Interviewer: The target is a DUF861 domain-containing protein: MNKARVNLYETADSGITDIMEGPWKAIQVVALEPLATTSLTTQGEEHCVFTVEGTATVNEPDGRSWQFSKGDTVSLPLGGTCTITAGPNGFRYLIISMRVD

The starting design is a 68-residue minibinder: GKFSEPTLKAIAIAYLLAYQFKKKGLIKEDPLIYIFPPKEKISEKEFEDLVKENEDLVEKLLKKILEQ

Folding the sequences together gives this model.
């Protein structure tokens, strides 16, 4: 599940924010194994998830679900939460996490 | 409610990444951008300005993503 790309983090953690200037807490590429599930919540931070490879089902707390493939994005401003379940070939995504006040 | 400025910038970055994917032929249809919870729409001009401000950063980020 945790496939941290060394190249994306070759700079120190503060260094990643230097090449991506802005209010970033973290910028990571994550790989979920097939059918793995993860949850995203917003507590003091907001998230933006961009699909790099594979597919996923993104589930809302109210039971609605969305199918995501390469190029699709979910933005989670404060108040947002979802679960992400990787498809049969895994799910690789870029996640940008932003500090909010 | 309104978007925070950091989230608007992140959405602009994601939009640009998707555009690059489409330009490279990696996707064929317009991508989905889902925002939860929904927020007040911003003007087209405001979003276009954000996109222009982040083009150089996205090129660097795209390079890092594709090196993997």
């Amino acid at each position: 599940m945790n496939k941290a790309r060394v190249n994306l983090y070759e700079t120190a953690d503060s260094g990643i924010t230097d090449i991506m200037e802005g209010p970033w807490k973290a910028i990571q590429v994550v790989a979920l194994e097939p059918l793995a599930t993860t949850s995203l919540t917003t507590q003091g931070e907001e998230h933006c998830v961009f699909t790099v490879e594979g597919t996923a089902t993104v589930n809302e707390p109210d039971g609605r679900s969305w199918q995501f493939s390469k190029g699709d994005t979910v933005s989670l401003p404060l108040g947002g939460t979802c679960t992400i379940t990787a498809g049969p070939n895994g799910f690789r995504y870029l996640i940008i996490s932003m500090r909010v006040d | 409610g309104k978007f925070s400025e950091p989230t608007l910038k992140a959405i602009a970055i994601a939009y640009l990444l998707a555009y690059q994917f489409k330009k490279k032929g990696l996707i064929k249809e317009d991508p989905l951008i889902y925002i939860f919870p929904p927020k007040e729409k911003i003007s087209e001009k405001e979003f276009e300005d954000l996109v222009k401000e982040n083009e150089d950063l996205v090129e660097k980020l795209l390079k890092k993503i594709l090196e993997q």

Where do they meet?

Designer: The binder's first helix lies across a largely hydrophobic target surface that includes Trp24, Cys48, Phe50 and Met98. Its strand pairs with the backbone of target Thr73 and Ser75, and its second helix reaches target Ile19 and Met20. All structures and outcomes here are computed predictions, untested by experiment.

Interviewer: The first step changes binder lysine 9 to arginine and glutamate 67 to arginine. Lys9 touches target Trp24 and hydrogen-bonds to Glu21's backbone; binder Glu67 has no lasting contact. True or false: the variant binds less tightly.

Designer: False; predicted binding is roughly equal, so the start remains the working design. Arg9 keeps the Trp24 contact without the hydrogen bond, suggesting that bond matters little. Arg67 finds no regular partner.

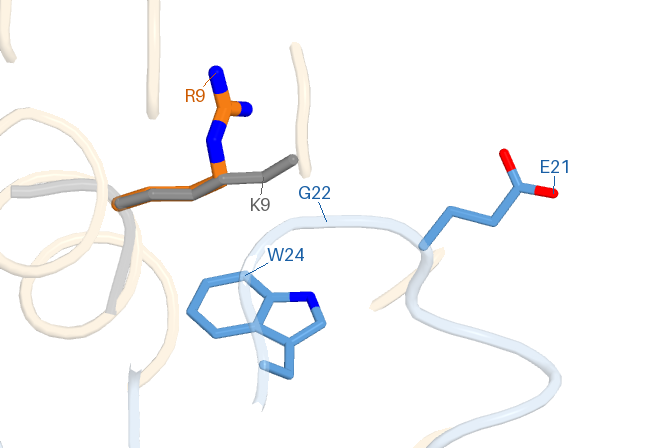
Lysine 9 to arginine, with the old side chain gray, the new one orange, and target Glu21, Gly22 and Trp24 blue. Each close-up shows one of several predicted models, with close polar atoms joined by dashes; a bond that most other predictions lack is treated as absent in the text.

Interviewer: Would changing that unengaged glutamate 67 to glutamine raise or lower binding?

Designer: Neither, by prediction, so it is dropped. Gln67 only grazes target Arg5 and Tyr9, probably too lightly to matter.

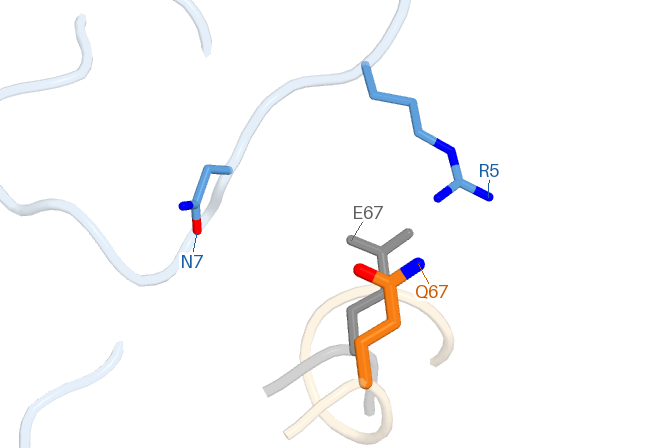
Glutamate 67 to glutamine, with target Arg5 and Asn7.

Interviewer: I need something at least as good as the working design. Does isoleucine 33 to valine, on the strand against target Thr73, clear that bar?

Designer: Yes, it is predicted to match, though it isn't adopted. Valine still touches Thr73, and both β-branched side chains suit a strand.

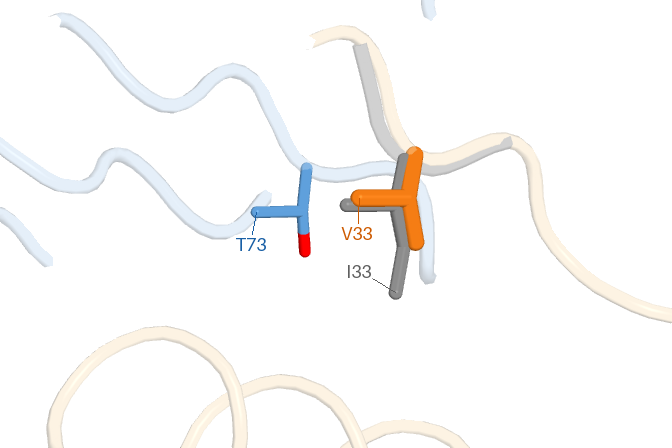
Isoleucine 33 to valine, with target Thr73.

Interviewer: Next is phenylalanine 21 to tyrosine, where the first helix meets target Phe50, Val52 and Lys70. True or false: binding weakens.

Designer: False; it is predicted to tighten, and Tyr21 joins the working design. The ring keeps those contacts and adds a hydrogen bond to Val52's backbone, so the new hydroxyl probably explains the gain.

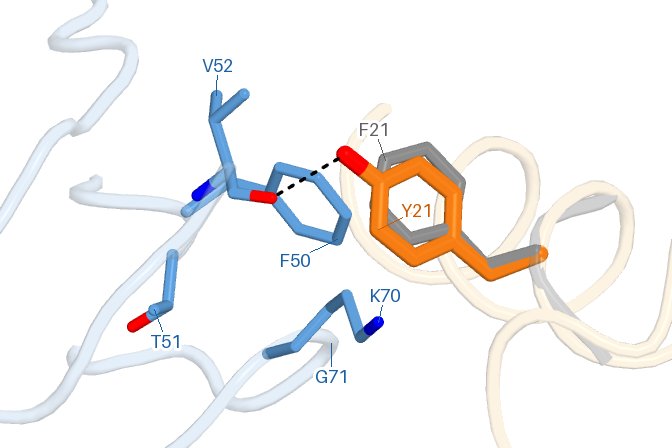
Phenylalanine 21 to tyrosine, with target Phe50, Val52 and Lys70.

Interviewer: On the binder's strand, Tyr34 touches target Glu60, Trp66 and Phe68, hydrogen-bonding to the first two. Would tyrosine 34 to lysine raise or lower binding?

Designer: Raise it, the prediction says, and the edit is kept. Lys34 loses those side-chain bonds but still lies against Trp66 and Phe68, with backbone pairing intact. Positive charge may suit this acidic target, though the contacts alone don't explain the gain.

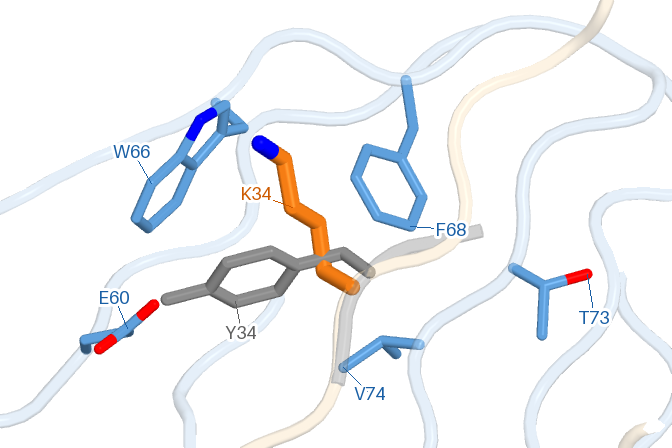
Tyrosine 34 to lysine, with target Glu60, Trp66 and Phe68.

Interviewer: Take phenylalanine 36 to isoleucine with leucine 57 to isoleucine. Phe36, on the strand, touches target Glu60 and Leu76; Leu57, on the second helix, touches target Ile19 and Met20. Does the pair clear the bar?

Designer: No, it is predicted to fall far short and is dropped. Ile36 keeps its neighbours and adds target Val74, but Ile57 loses its hold. That loss may be the cause, though the edits aren't separated.

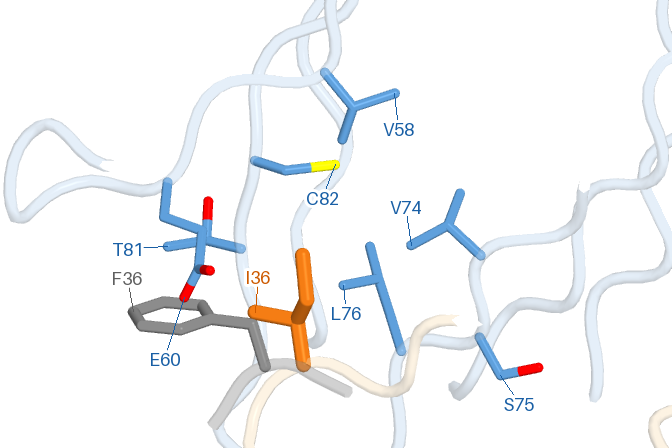
Phenylalanine 36 to isoleucine, with target Glu60, Val74 and Leu76.

Interviewer: True or false: proline 31 to tryptophan, in the loop resting on target Gly71, weakens binding.

Designer: True, greatly, by prediction, so proline stays. The variant has no reliable placement on the target. Perhaps the bulky ring cannot fit, or the loop needs proline's rigidity.

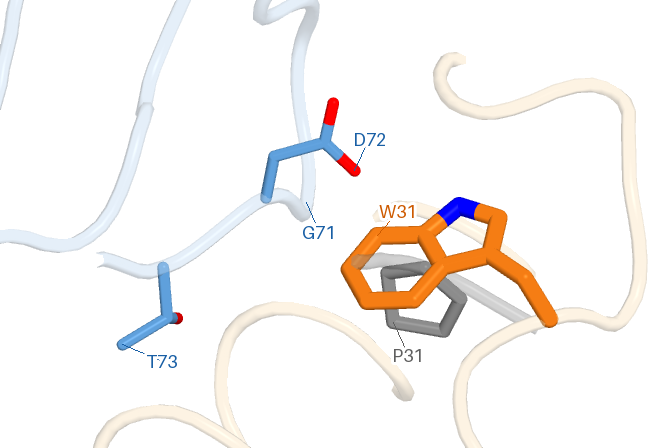
Proline 31 to tryptophan, overlaid on the earlier pose, with target Gly71, Asp72 and Thr73.

Interviewer: In the first helix, Thr7 hydrogen-bonds to target Glu46, and Ala10 touches target Cys48, Ile96 and Met98. Would threonine 7 to asparagine plus alanine 10 to threonine raise or lower binding?

Designer: The prediction is a rise, and both enter the working design. Asn7 hydrogen-bonds to target Glu46 and Ser75 and touches Met98, while Thr10 adds target Trp24 to alanine's contacts. Extra polar bonding and fuller packing could each help; neither edit can take sole credit.

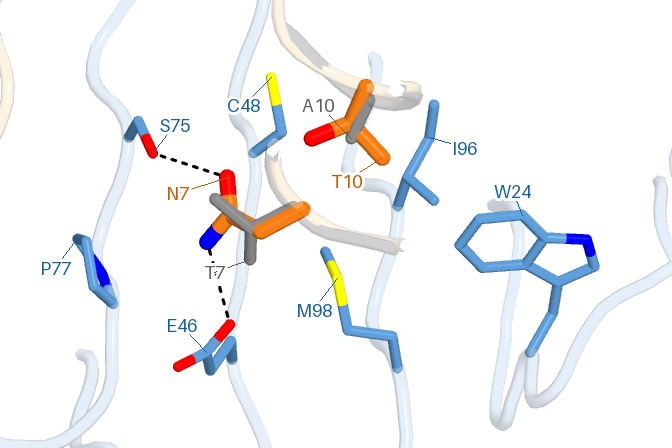
Threonine 7 to asparagine and alanine 10 to threonine, with target Trp24, Glu46, Cys48, Ser75 and Met98.

Interviewer: In that helix, Pro6 touches target Pro23 and Trp24, and Leu17 touches target Phe50. Does proline 6 to phenylalanine with leucine 17 to tyrosine at least match the working design?

Designer: No, predicted binding is far weaker, and neither is kept. No dependable binding arrangement emerges. Either larger ring might crowd the helix off the surface.

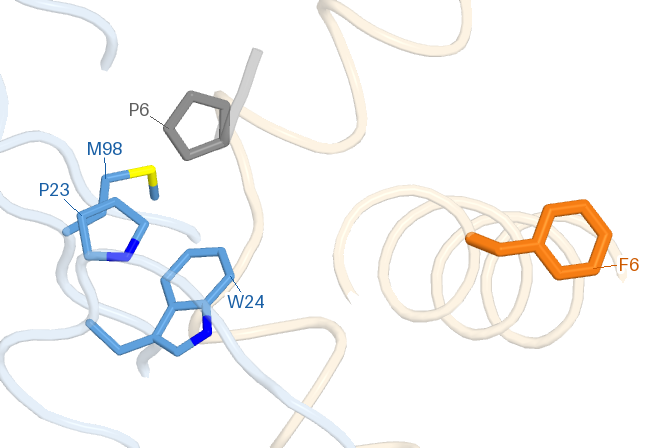
Proline 6 to phenylalanine, overlaid on the earlier pose, with target Pro23, Trp24 and Met98.

Interviewer: Now isoleucine 13 to leucine, on the helix against target Met20, with isoleucine 33 to leucine, on the strand against target Thr73. True or false: this binds less tightly.

Designer: True, with a large predicted loss, so both isoleucines stay. The binder's position becomes uncertain. Leucine is the same size, so branching probably matters at one site or both.

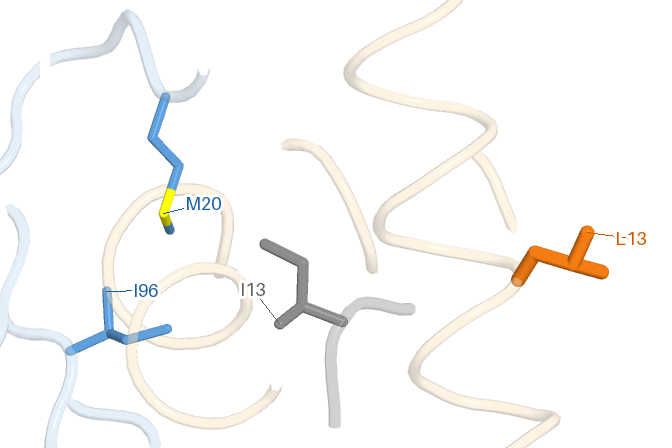
Isoleucine 13 to leucine, overlaid on the earlier pose, with target Met20 and Ile96.

Interviewer: Just before the binder's strand, Leu32 touches target Phe68 and Asp72, and its backbone bonds to Asp72 and Thr73. Would leucine 32 to lysine raise or lower binding?

Designer: It is expected to lower it sharply, and is discarded. The variant cannot be placed with confidence. Despite the nearby acid, this spot seems to need hydrophobic contact with target Phe68.

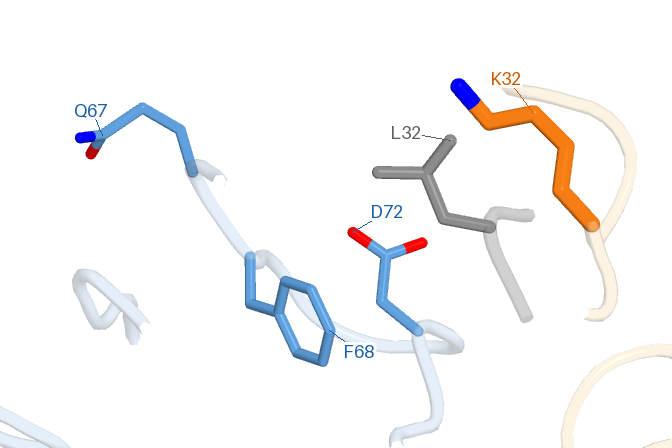
Leucine 32 to lysine, overlaid on the earlier pose, with target Gln67, Phe68 and Asp72.

Interviewer: Binder Lys9 now touches only target Trp24. Does lysine 9 to leucine clear the bar?

Designer: No, its computed binding falls far short, so lysine stays. Leucine still reaches Trp24, but binder Pro6 loses that contact and binder Ser4 loses its bond to target Glu46. Since arginine is tolerated earlier, length or positive charge may matter.

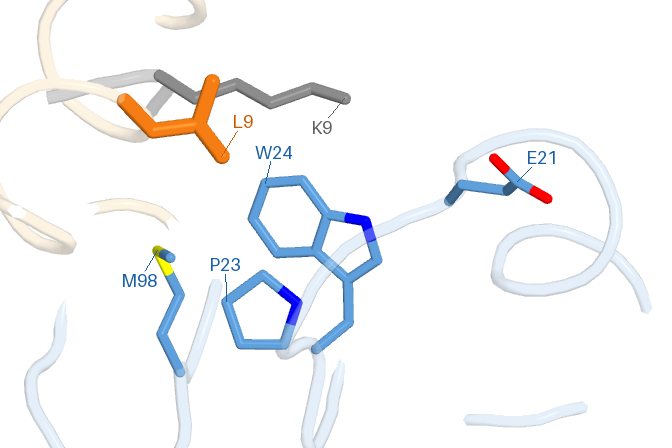
Lysine 9 to leucine, with target Glu21, Pro23 and Trp24.

Interviewer: True or false: proline 6 to valine, beside target Pro23 and Trp24, weakens binding.

Designer: True; the predicted drop is large, and proline remains. Valine touches target Trp24 and Met98 but loses Pro23. Proline's compact ring may seat the start of the helix, which would also fit the phenylalanine result.

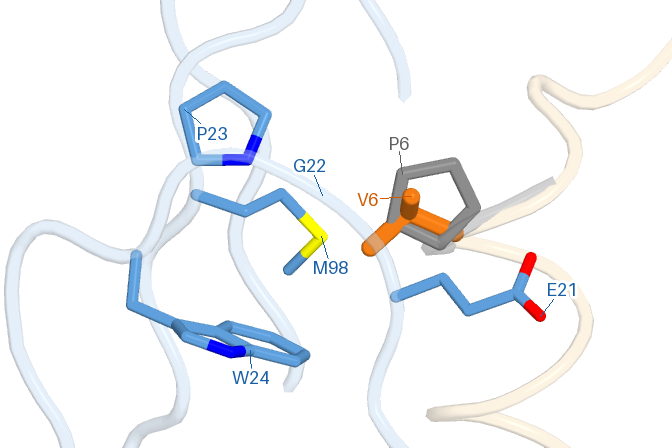
Proline 6 to valine, with target Pro23, Trp24 and Met98.

Interviewer: Would lysine 9 to valine, at the contact with target Trp24, raise or lower binding?

Designer: Lower it greatly, as modelled, so it is dropped. Val9 makes no lasting contact, the binder shifts, and its Asn7 loses the bond to target Glu46. Again, a short, uncharged side chain seems a poor substitute.

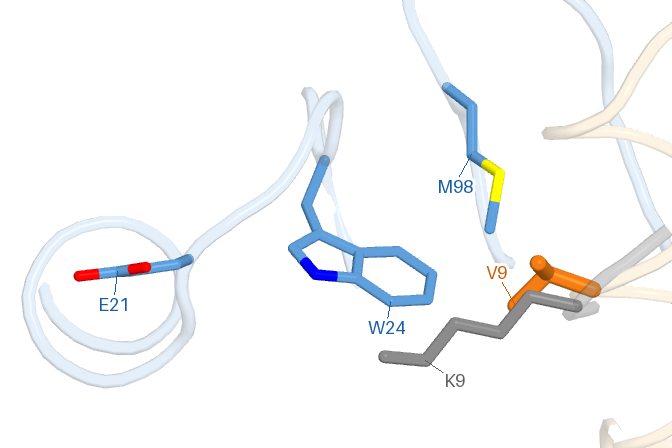
Lysine 9 to valine, with target Glu21, Trp24 and Met98.

Interviewer: Does alanine 14 to asparagine, where the first helix touches target Thr73, at least equal the working design?

Designer: No, it is predicted to be far weaker, and alanine stays. Asn14 adds target Cys48, but the binder moves, and its Ile13, Ile33 and Ile35 lose contacts. The space probably suits only a small side chain.

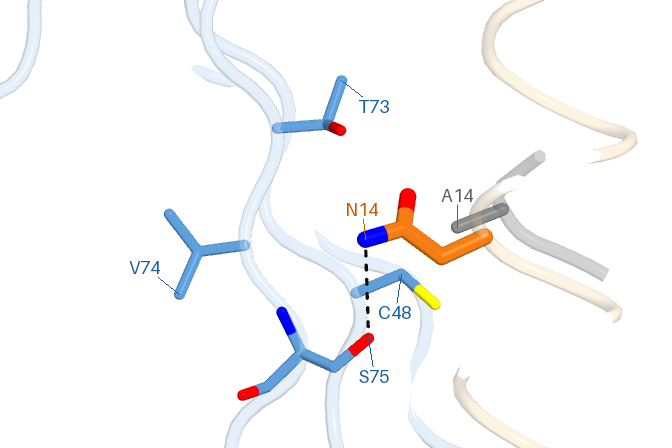
Alanine 14 to asparagine, with the old binder overlaid on the new pose beside target Cys48 and Thr73.

Interviewer: Binder Tyr21 touches target Phe50, Val52 and Lys70 and bonds to Val52's backbone. True or false: tyrosine 21 to phenylalanine weakens binding.

Designer: True, by a wide predicted margin, so tyrosine stays. No trustworthy pose remains. This supports a role for the hydroxyl's bond, although the starting design docks without it, so its importance may depend on the other edits.

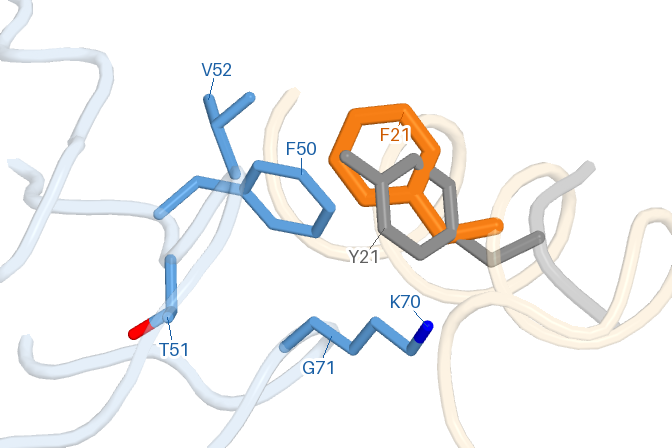
Tyrosine 21 to phenylalanine, overlaid on the earlier pose, with target Phe50, Val52 and Lys70.

Interviewer: Which design comes out best?

Designer: The one carrying Asn7, Thr10, Tyr21 and Lys34. It has a confidently modelled interface and is predicted to bind far better than the start: GKFSEPNLKTIAIAYLLAYQYKKKGLIKEDPLIKIFPPKEKISEKEFEDLVKENEDLVEKLLKKILEQ

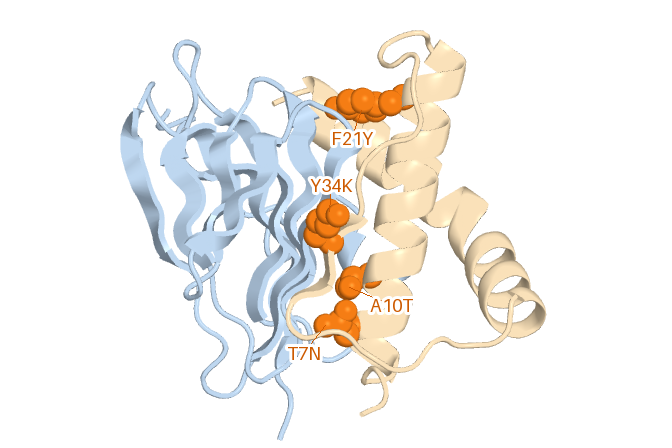
The final complex, with the target pale blue, the binder pale orange and the changed side chains as orange spheres.

Interviewer: What does this target want from a binder?

Designer: Along the first helix, the predictions favor proline at 6, a long positive side chain at 9 and a small one at 14. They favor Asn7 and Thr10 together, bonding to target Glu46 and Ser75 and filling the space by Trp24, and a tyrosine at 21 that reaches target Val52's backbone.

The strand should pair with target Thr73 and Ser75, led in by binder Pro31 and hydrophobic Leu32, with isoleucine or valine at 33 and lysine rather than tyrosine at 34. Binder Ile13, Leu17, Phe36 and Leu57 look worth keeping, though that evidence comes only from paired edits. The predictions disfavor bulk at 6, 14 and 31, shorter hydrophobic residues at 9, and lysine at 32.